# Fitting a minibinder to an electron transfer flavoprotein subunit

A surface that mixes charged and greasy side chains asks two things of a binder: to cover the nonpolar patches, and to do so without burying polar groups that have no partner. This site on the small subunit of a Paenibacillus electron transfer flavoprotein posed that problem, with several arginines alongside exposed valine, leucine and isoleucine.

Target sequence: MCVPRISSRCSLRCEAFLDSVKVAKGGIGMRIAVCVKQVNLPREGAALNPADRFALEEALRIRDAQGGEVTVVSMGADPAARVLRSCIALGADEGLLLSDKTFAGGDTMATATVLAQGLMEKIKPLLVICGSHSVDGETGQVGPALADKLDYPHTTHVSEILRLDEQCIRCRRITEDGEEIVELLLPALITVHHGMNQPRMATVKGILRANQSGIRRLNAADLKLMPGSCGLAGSPTRVTRTVQAVASMHNPFEVGGDDMEGQIEAVVALLLRQNQIDERKQPLHS

Starting 66-residue minibinder: MEMSKREKLLKLKEEYIKTGNSSEAKEFIVDLLPENEDNDISREEIEAKITDAVVLDTIYQLLAFL

Predicted complex (target, then binder):
Amino acid sequence: MCVPRISSRCSLRCEAFLDSVKVAKGGIGMRIAVCVKQVNLPREGAALNPADRFALEEALRIRDAQGGEVTVVSMGADPAARVLRSCIALGADEGLLLSDKTFAGGDTMATATVLAQGLMEKIKPLLVICGSHSVDGETGQVGPALADKLDYPHTTHVSEILRLDEQCIRCRRITEDGEEIVELLLPALITVHHGMNQPRMATVKGILRANQSGIRRLNAADLKLMPGSCGLAGSPTRVTRTVQAVASMHNPFEVGGDDMEGQIEAVVALLLRQNQIDERKQPLHS
Amino acid sequence: MEMSKREKLLKLKEEYIKTGNSSEAKEFIVDLLPENEDNDISREEIEAKITDAVVLDTIYQLLAFL
Repeated sequence: MCVPRISSRCSLRCEAFLDSVKVAKGGIGMRIAVCVKQVNLPREGAALNPADRFALEEALRIRDAQGGEVTVVSMGADPAARVLRSCIALGADEGLLLSDKTFAGGDTMATATVLAQGLMEKIKPLLVICGSHSVDGETGQVGPALADKLDYPHTTHVSEILRLDEQCIRCRRITEDGEEIVELLLPALITVHHGMNQPRMATVKGILRANQSGIRRLNAADLKLMPGSCGLAGSPTRVTRTVQAVASMHNPFEVGGDDMEGQIEAVVALLLRQNQIDERKQPLHS
Repeated sequence: MEMSKREKLLKLKEEYIKTGNSSEAKEFIVDLLPENEDNDISREEIEAKITDAVVLDTIYQLLAFL
């Protein structure tokens, strides 16, 4: 129903919407899921993908203003639990790790399948927020693929949330030609533009709480996933052939890309700092 | 010559992994955590809560934004 670009208003719906807002004034109880990705940095090891900090910060701001819960979700191996714990230190309420050997080596669609199942089985979020980029991937396409698996309306490169209630979200987004305003019916998924906000630092109390927090783990059986619906579905023996060589150029599951990941991380971090400084003045298509 | 907080944490993480000795890492973490935050947690309470079981995780949490 919500179409990209410009939403129309309806007078009859405006009155119903006003009554709904009055009833929900004291606490919407918004269930927000943030998908975060582990990246591997030289010397540091497992780290939060920098672009995902903006997604997390926006979710935390919504919760702080309107109530609700923020759950961070990641598909990965055990080191990703530390990434989720870092998000709890920043203020997330809970971390959910989707981990199974059969998830390894999957492409974007396989990853989206796992994430969608975890979200629907354990959270049923009204809003899913994702970052737009990954330092160890070329583009962040998990968000749109995930929205398709969830059957959620979605939009991308959101630079500002203009309005949010139980029924819809109105967003400003950056496009090649400037900006546009999009309104989506909830439940929905958005990807955020890097630099849409100023991510918070962890507090002493947040770090101590995170150290005491458990990370909930689910495997393929817990998620009721069919064999072959995730990971390198089919034969592992094909991993040793030319198909694997092409896939490994764009797949971060292999350890051998650490030096390249470090260089990409530095470039992305530099770009994020530059965009934060001049975000309002940059004529990116604003 | 001053090392950045991030570089010092990385060095302490590497030394802890190599030797299993967490003493220097714990001391640096307790000093690094801001004492002037608006919180009521004493240095002694921070020291008690940064145990061997969590020192590595605490380093990773600090590295996430340093």

All structures and outcomes here were computed predictions, and binding was never measured.

At the start, binder helix 1 lay against target Arg43 and Glu44. Helices 2 and 3 and the loop between them met the target stretch from Thr203 to Leu208. Helix 4 reached target Arg82, Arg85 and Ala89, along with several residues from Met201 to Asn211. Each trial altered the best design so far, called the baseline, and was judged against it.

## Trial 1: L10I + I41Y

L10I + I41Y ranked better than the starting design and became the baseline. In the binder loop, Ile41 had touched only target Lys205, whereas Tyr41 also covered Val204 and Leu208. In helix 1, Ile10 kept leucine's contact with target Arg43 but not Glu44. Binder Phe65 gained target Ile207, and binder Asp40 lost its salt bridge to Lys205. A broad ring over aliphatic side chains plausibly supplied the gain, though neither replacement was tested alone.

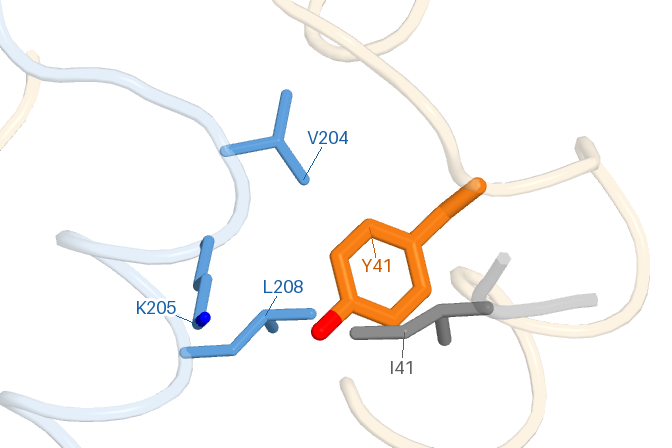
I41Y beside target Val204, Lys205 and Leu208, with the old side chain gray, the new one orange and target residues blue. Each close-up shows one of several predicted models, with close polar atoms joined by dashes; the text counts only contacts that most of the models share.

## Trial 2: E14D + D38E

With E14D + D38E, predicted affinity fell sharply. The shorter Asp14 in helix 1 still paired with target Arg43, but binder Lys13 lost its hydrogen bond to the Glu44 backbone. In the loop, Asp38 had rested on target Thr203, while Glu38 found no lasting partner. Both charges were conserved, so side-chain length probably mattered at one or both positions.

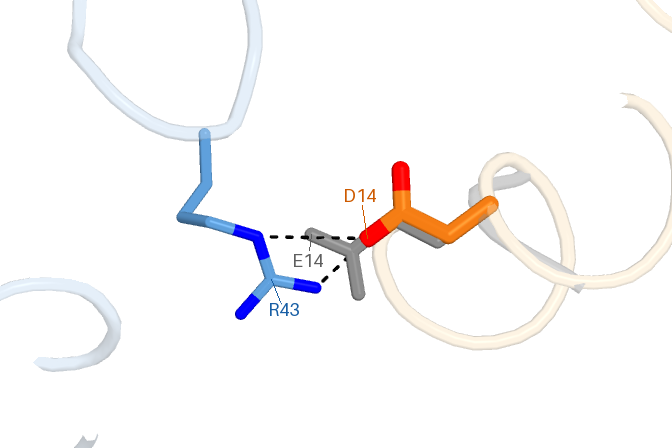
E14D beside target Arg43.

## Trial 3: K13Q + I50L

K13Q + I50L ranked far worse. Lys13 in helix 1 had hydrogen-bonded to the backbone of target Arg43 and Glu44, while binder loop residue Ile50 only grazed target Leu208 and Asn211. The variant could not be placed reliably, leaving its contacts unknown, but the lysine had more to lose.

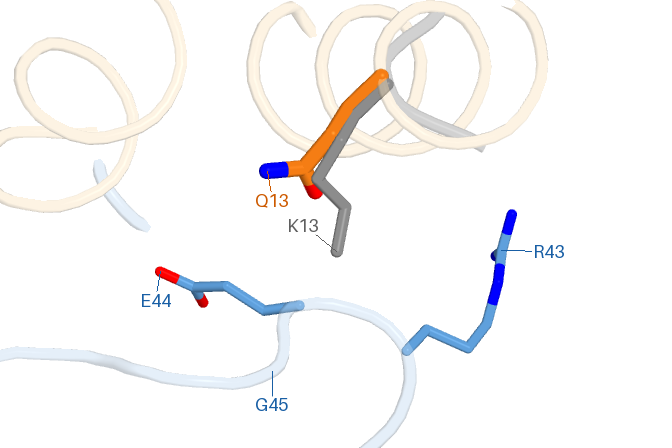
K13Q beside target Arg43, Glu44 and Gly45.

## Trial 4: A64M + F65N

A64M + F65N strengthened the modelled interaction, and both helix 4 replacements were carried forward. Met64 retained alanine's backbone hydrogen bond to target Arg53 and extended onto Ser86 and Leu90. Asn65 stayed against target Met201 and Ala202, giving up phenylalanine's contact with Ile207 but hydrogen-bonding to the Ala202 backbone. Binder Leu33 and Gln61 now touched Ile207 instead. The pair seemed to add packing while satisfying a target backbone group.

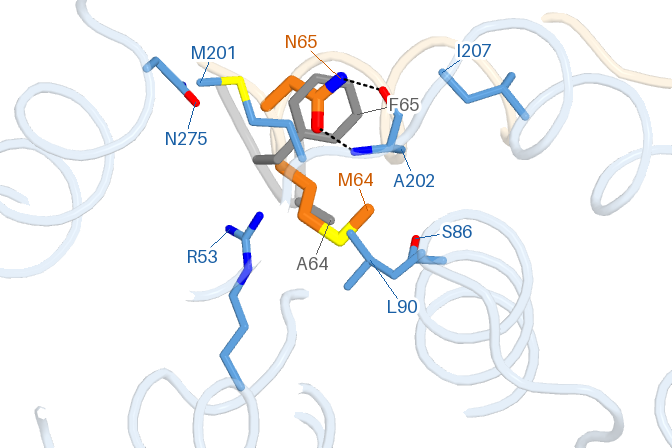
A64M + F65N among target Arg53, Ser86, Leu90, Met201, Ala202 and Ile207.

## Trial 5: Y41I + N65F

Y41I + N65F, which restored two original residues, ranked far worse. Binder Ile41 held target Lys205 but let go of Val204 and Leu208. Binder Phe65 picked up target Leu90 at the expense of the hydrogen bond to Ala202. Since Ile10 and Met64 were still present, the baseline evidently depended on Tyr41, Asn65 or both.

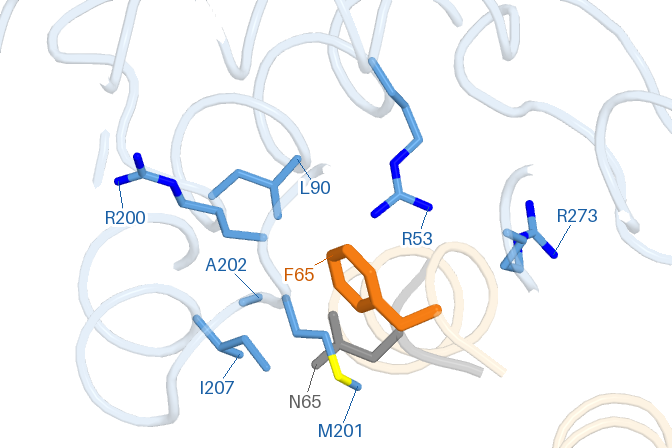
N65F among target Arg53, Leu90, Met201, Ala202 and Ile207.

## Trial 6: I10A + K49I

After I10A + K49I, the modelled interaction was much weaker, and no dependable binding geometry emerged. Binder Ile10 had lain against target Arg43 and Glu44 in this baseline, and Lys49 in helix 3 against target Leu208. Alanine may have been too small, or branched isoleucine a poor substitute for lysine's flexible chain.

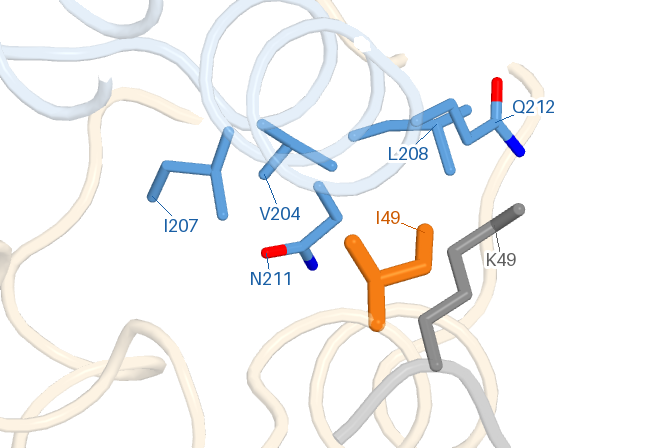
K49I near target Val204, Ile207, Leu208 and Asn211.

## Trial 7: D57F

D57F alone brought a large fall in predicted affinity. Asp57 in helix 4 had formed salt bridges with target Arg82 and Arg85. The variant's position on the target was uncertain, but the likely cost was taking a carboxylate away from neighbouring positive charges.

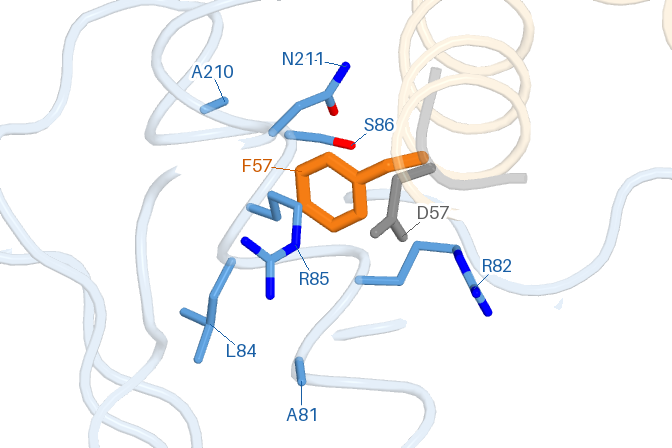
D57F near target Arg82, Arg85, Ala210 and Asn211.

## Trial 8: E7Q + I10L

E7Q + I10L, both in helix 1, ranked worse. Binder Glu7 had made a salt bridge with target Arg43, which neutral Gln7 scarcely brushed. Leu10 touched target Arg43 and Glu44 just as Ile10 had, making the lost charge the more apparent explanation.

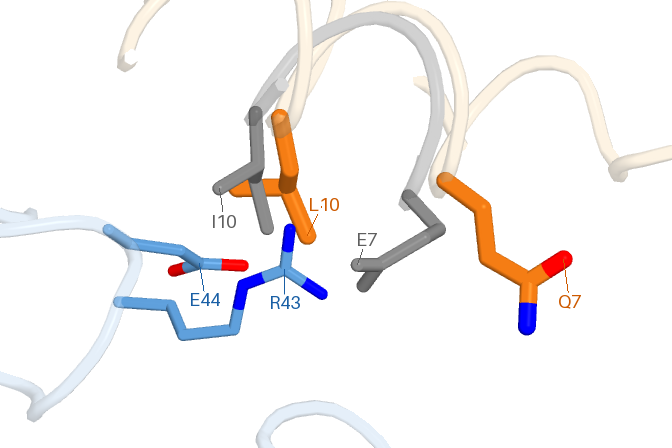
E7Q + I10L beside target Arg43 and Glu44.

## Trial 9: K13L

K13L greatly weakened the modelled interaction and left no trustworthy complex to inspect. Leucine's side chain cannot donate the hydrogen bonds that binder Lys13 made to the backbone of target Arg43 and Glu44. Those bonds may have held helix 1 in register.

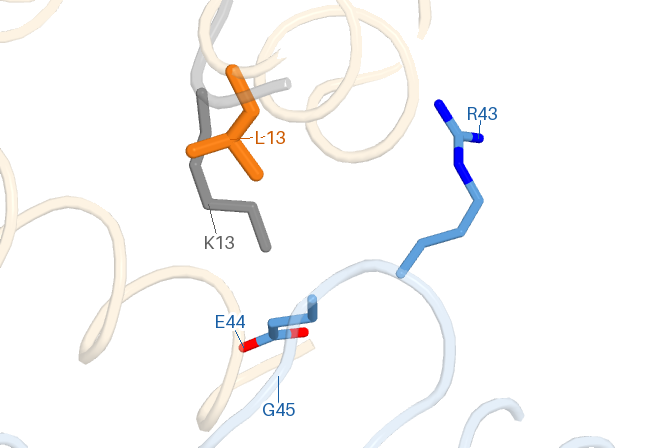
K13L beside target Arg43, Glu44 and Gly45.

## Trial 10: N39E + D57F

N39E + D57F ranked far below the baseline. This time binder Phe57 settled against target Arg85 and Ala210, without aspartate's salt bridges. In the loop, Asn39 had contacted target Val204, whereas Glu39 only skimmed Lys205. Even with somewhere to sit, the ring apparently could not make up for the charge.

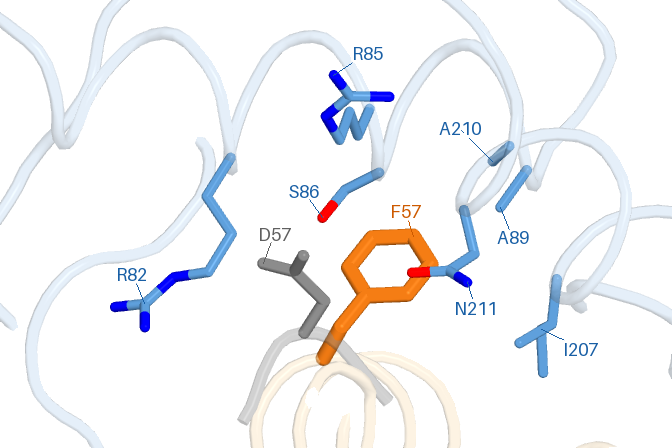
D57F among target Arg82, Arg85, Ala89 and Ala210.

## Trial 11: I10V + N65T

With I10V + N65T, predicted affinity fell. The smaller binder Val10 kept target Arg43 but lost Glu44. Binder Thr65 remained on target Met201 and Ala202 and added Leu90, yet the hydrogen bond to Ala202 disappeared. Threonine's hydroxyl may lie too close to its own backbone to stand in for asparagine's amide.

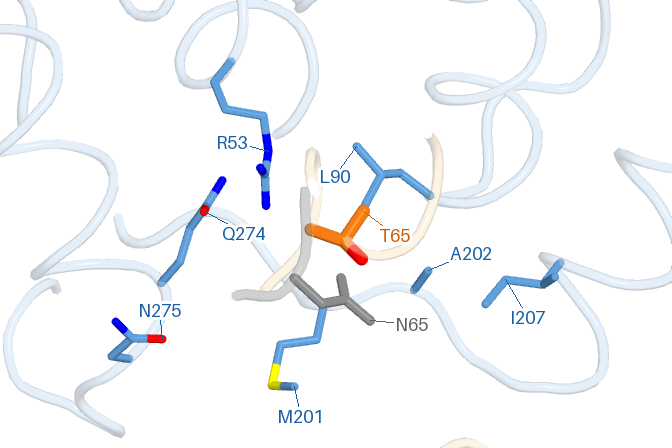
N65T near target Leu90, Met201 and Ala202.

## Trial 12: I10T + Y41F

I10T + Y41F ranked far worse, and the binder shifted on the target. Binder Thr10 hardly reached target Arg43, and Phe41 kept target Lys205 and Leu208 but lost Val204. Binder Glu14 also lost its salt bridge to Arg43, and binder Leu63 its contact with target Glu44. The added polarity at position 10 and the missing hydroxyl at 41 could not be separated as causes.

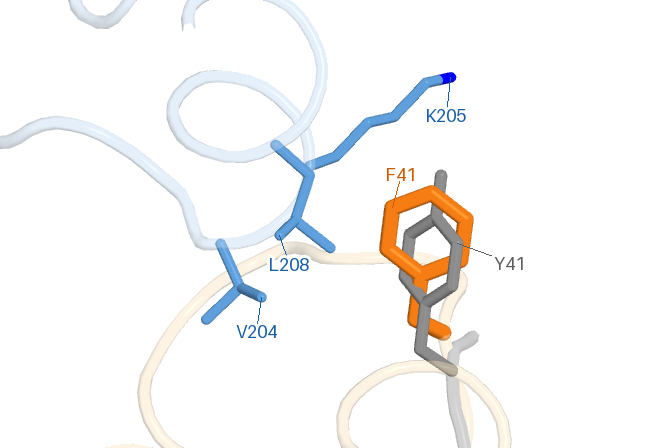
Y41F beside target Val204, Lys205 and Leu208.

## Trial 13: N36S + N65I

Under N36S + N65I, the modelled interaction became much weaker. Binder loop position 36 had no persistent target contact before or after. Binder Ile65 left target Met201 and Ala202 for Leu90, with its own backbone bonded to Arg53. The binder moved, pulling its Ile10 off target Arg43 and Glu44 and breaking the bond from its Lys13 to Arg43. A change in helix 4 may thus have disturbed helix 1, although Ser36 could also have altered the loop.

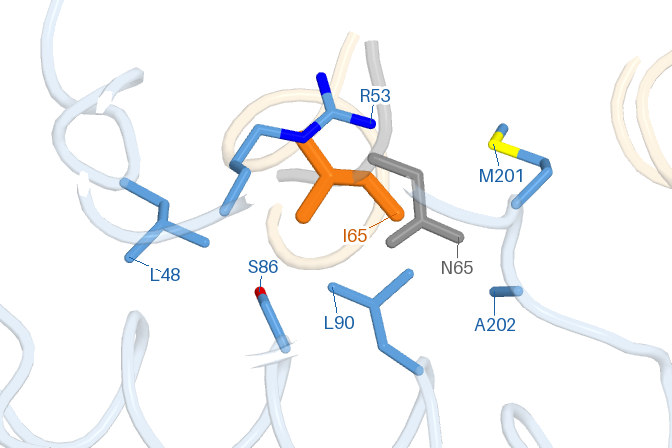
N65I among target Arg53, Leu90, Met201 and Ala202.

## Trial 14: D57Y

D57Y lowered predicted affinity steeply, and the binder had no reliable placement. Tyrosine offered a hydroxyl but, like phenylalanine, no negative charge for target Arg82 and Arg85. Its bulk may have added to the penalty.

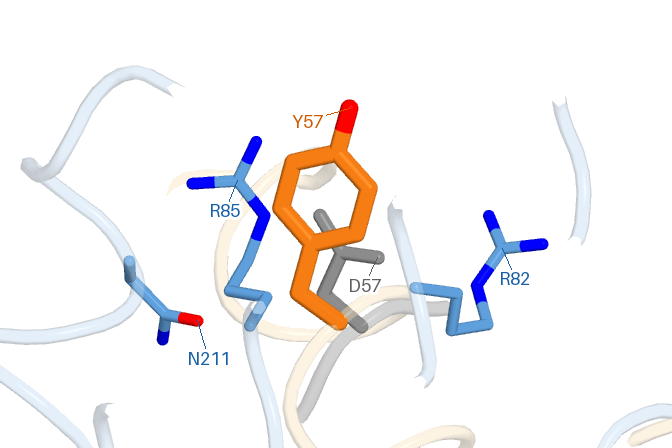
D57Y near target Arg82, Arg85 and Asn211.

## Trial 15: K13F

K13F ranked far worse, with a complex too uncertain to interpret. Like leucine, phenylalanine had no side-chain donor for the backbone of target Arg43 and Glu44. The earlier glutamine variant had one and also fared badly, suggesting a need for lysine's reach or charge, though it carried another replacement.

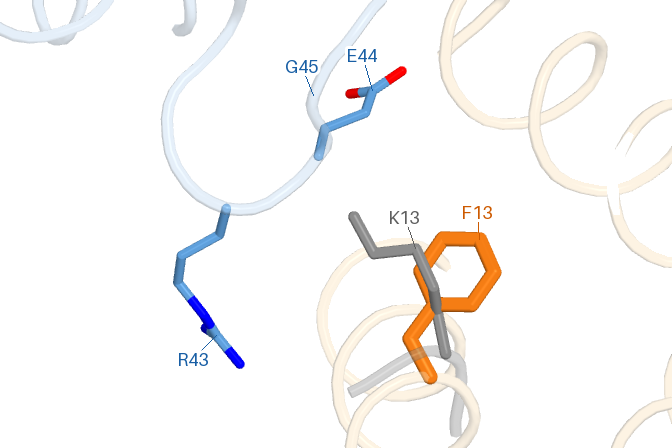
K13F beside target Arg43, Glu44 and Gly45.

## Trial 16: Q61M

With Q61M, predicted affinity rose, and the replacement was kept. Gln61 in helix 4 had touched target Ser86, Ala89 and Ile207 and hydrogen-bonded to Asn211. Met61 gave up Ser86 and that bond, retained Ala89 and Ile207, and added target Arg85 and Ala210, while binder Leu33 slipped off Ile207. These largely aliphatic surroundings probably suited a flexible thioether better than an amide, which is costly to strip of water. Binder Thr58 still gave Asn211 a hydrogen-bond partner.

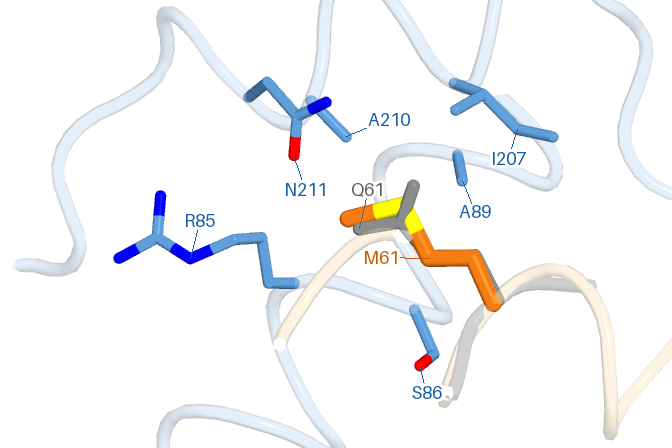
Q61M among target Arg85, Ser86, Ala89, Ile207, Ala210 and Asn211.

## L10I + I41Y + Q61M + A64M + F65N

The design from trial 16 was the best overall. It ranked far better than the start, and its interface was predicted with confidence.

Final sequence: MEMSKREKLIKLKEEYIKTGNSSEAKEFIVDLLPENEDNDYSREEIEAKITDAVVLDTIYMLLMNL

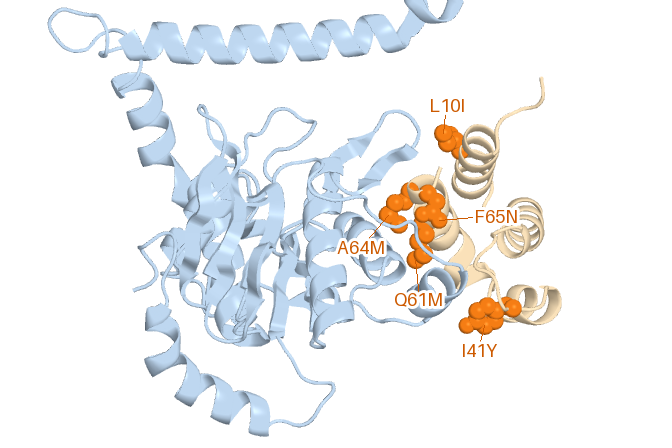
The whole final complex, with the target pale blue, the binder pale orange and side chains that differ from the start as orange spheres.

## What this target wants from a binder

The predictions favored keeping the binder's charged anchors: Lys13 against the backbone of target Arg43 and Glu44, and Asp57 against target Arg82 and Arg85. Single replacements supported both, as well as the nonpolar Met61 against target Ala89, Ile207 and Ala210.

The other preferences came from paired replacements and were less certain. On the binder, they were glutamates at 7 and 14 and isoleucine at 10 around target Arg43, tyrosine at 41 across target Val204, Lys205 and Leu208, methionine at 64 on target Ser86 and Leu90, and asparagine at 65 for the target Ala202 backbone.

The predictions disfavored hydrophobic residues at binder position 13 and aromatic ones at 57, along with variants that shrank residue 10 or replaced Asn65. Added nonpolar surface appeared to help over the target's aliphatic patches, provided the charge pairs at 57 and the hydrogen bonds to the target backbone stayed intact.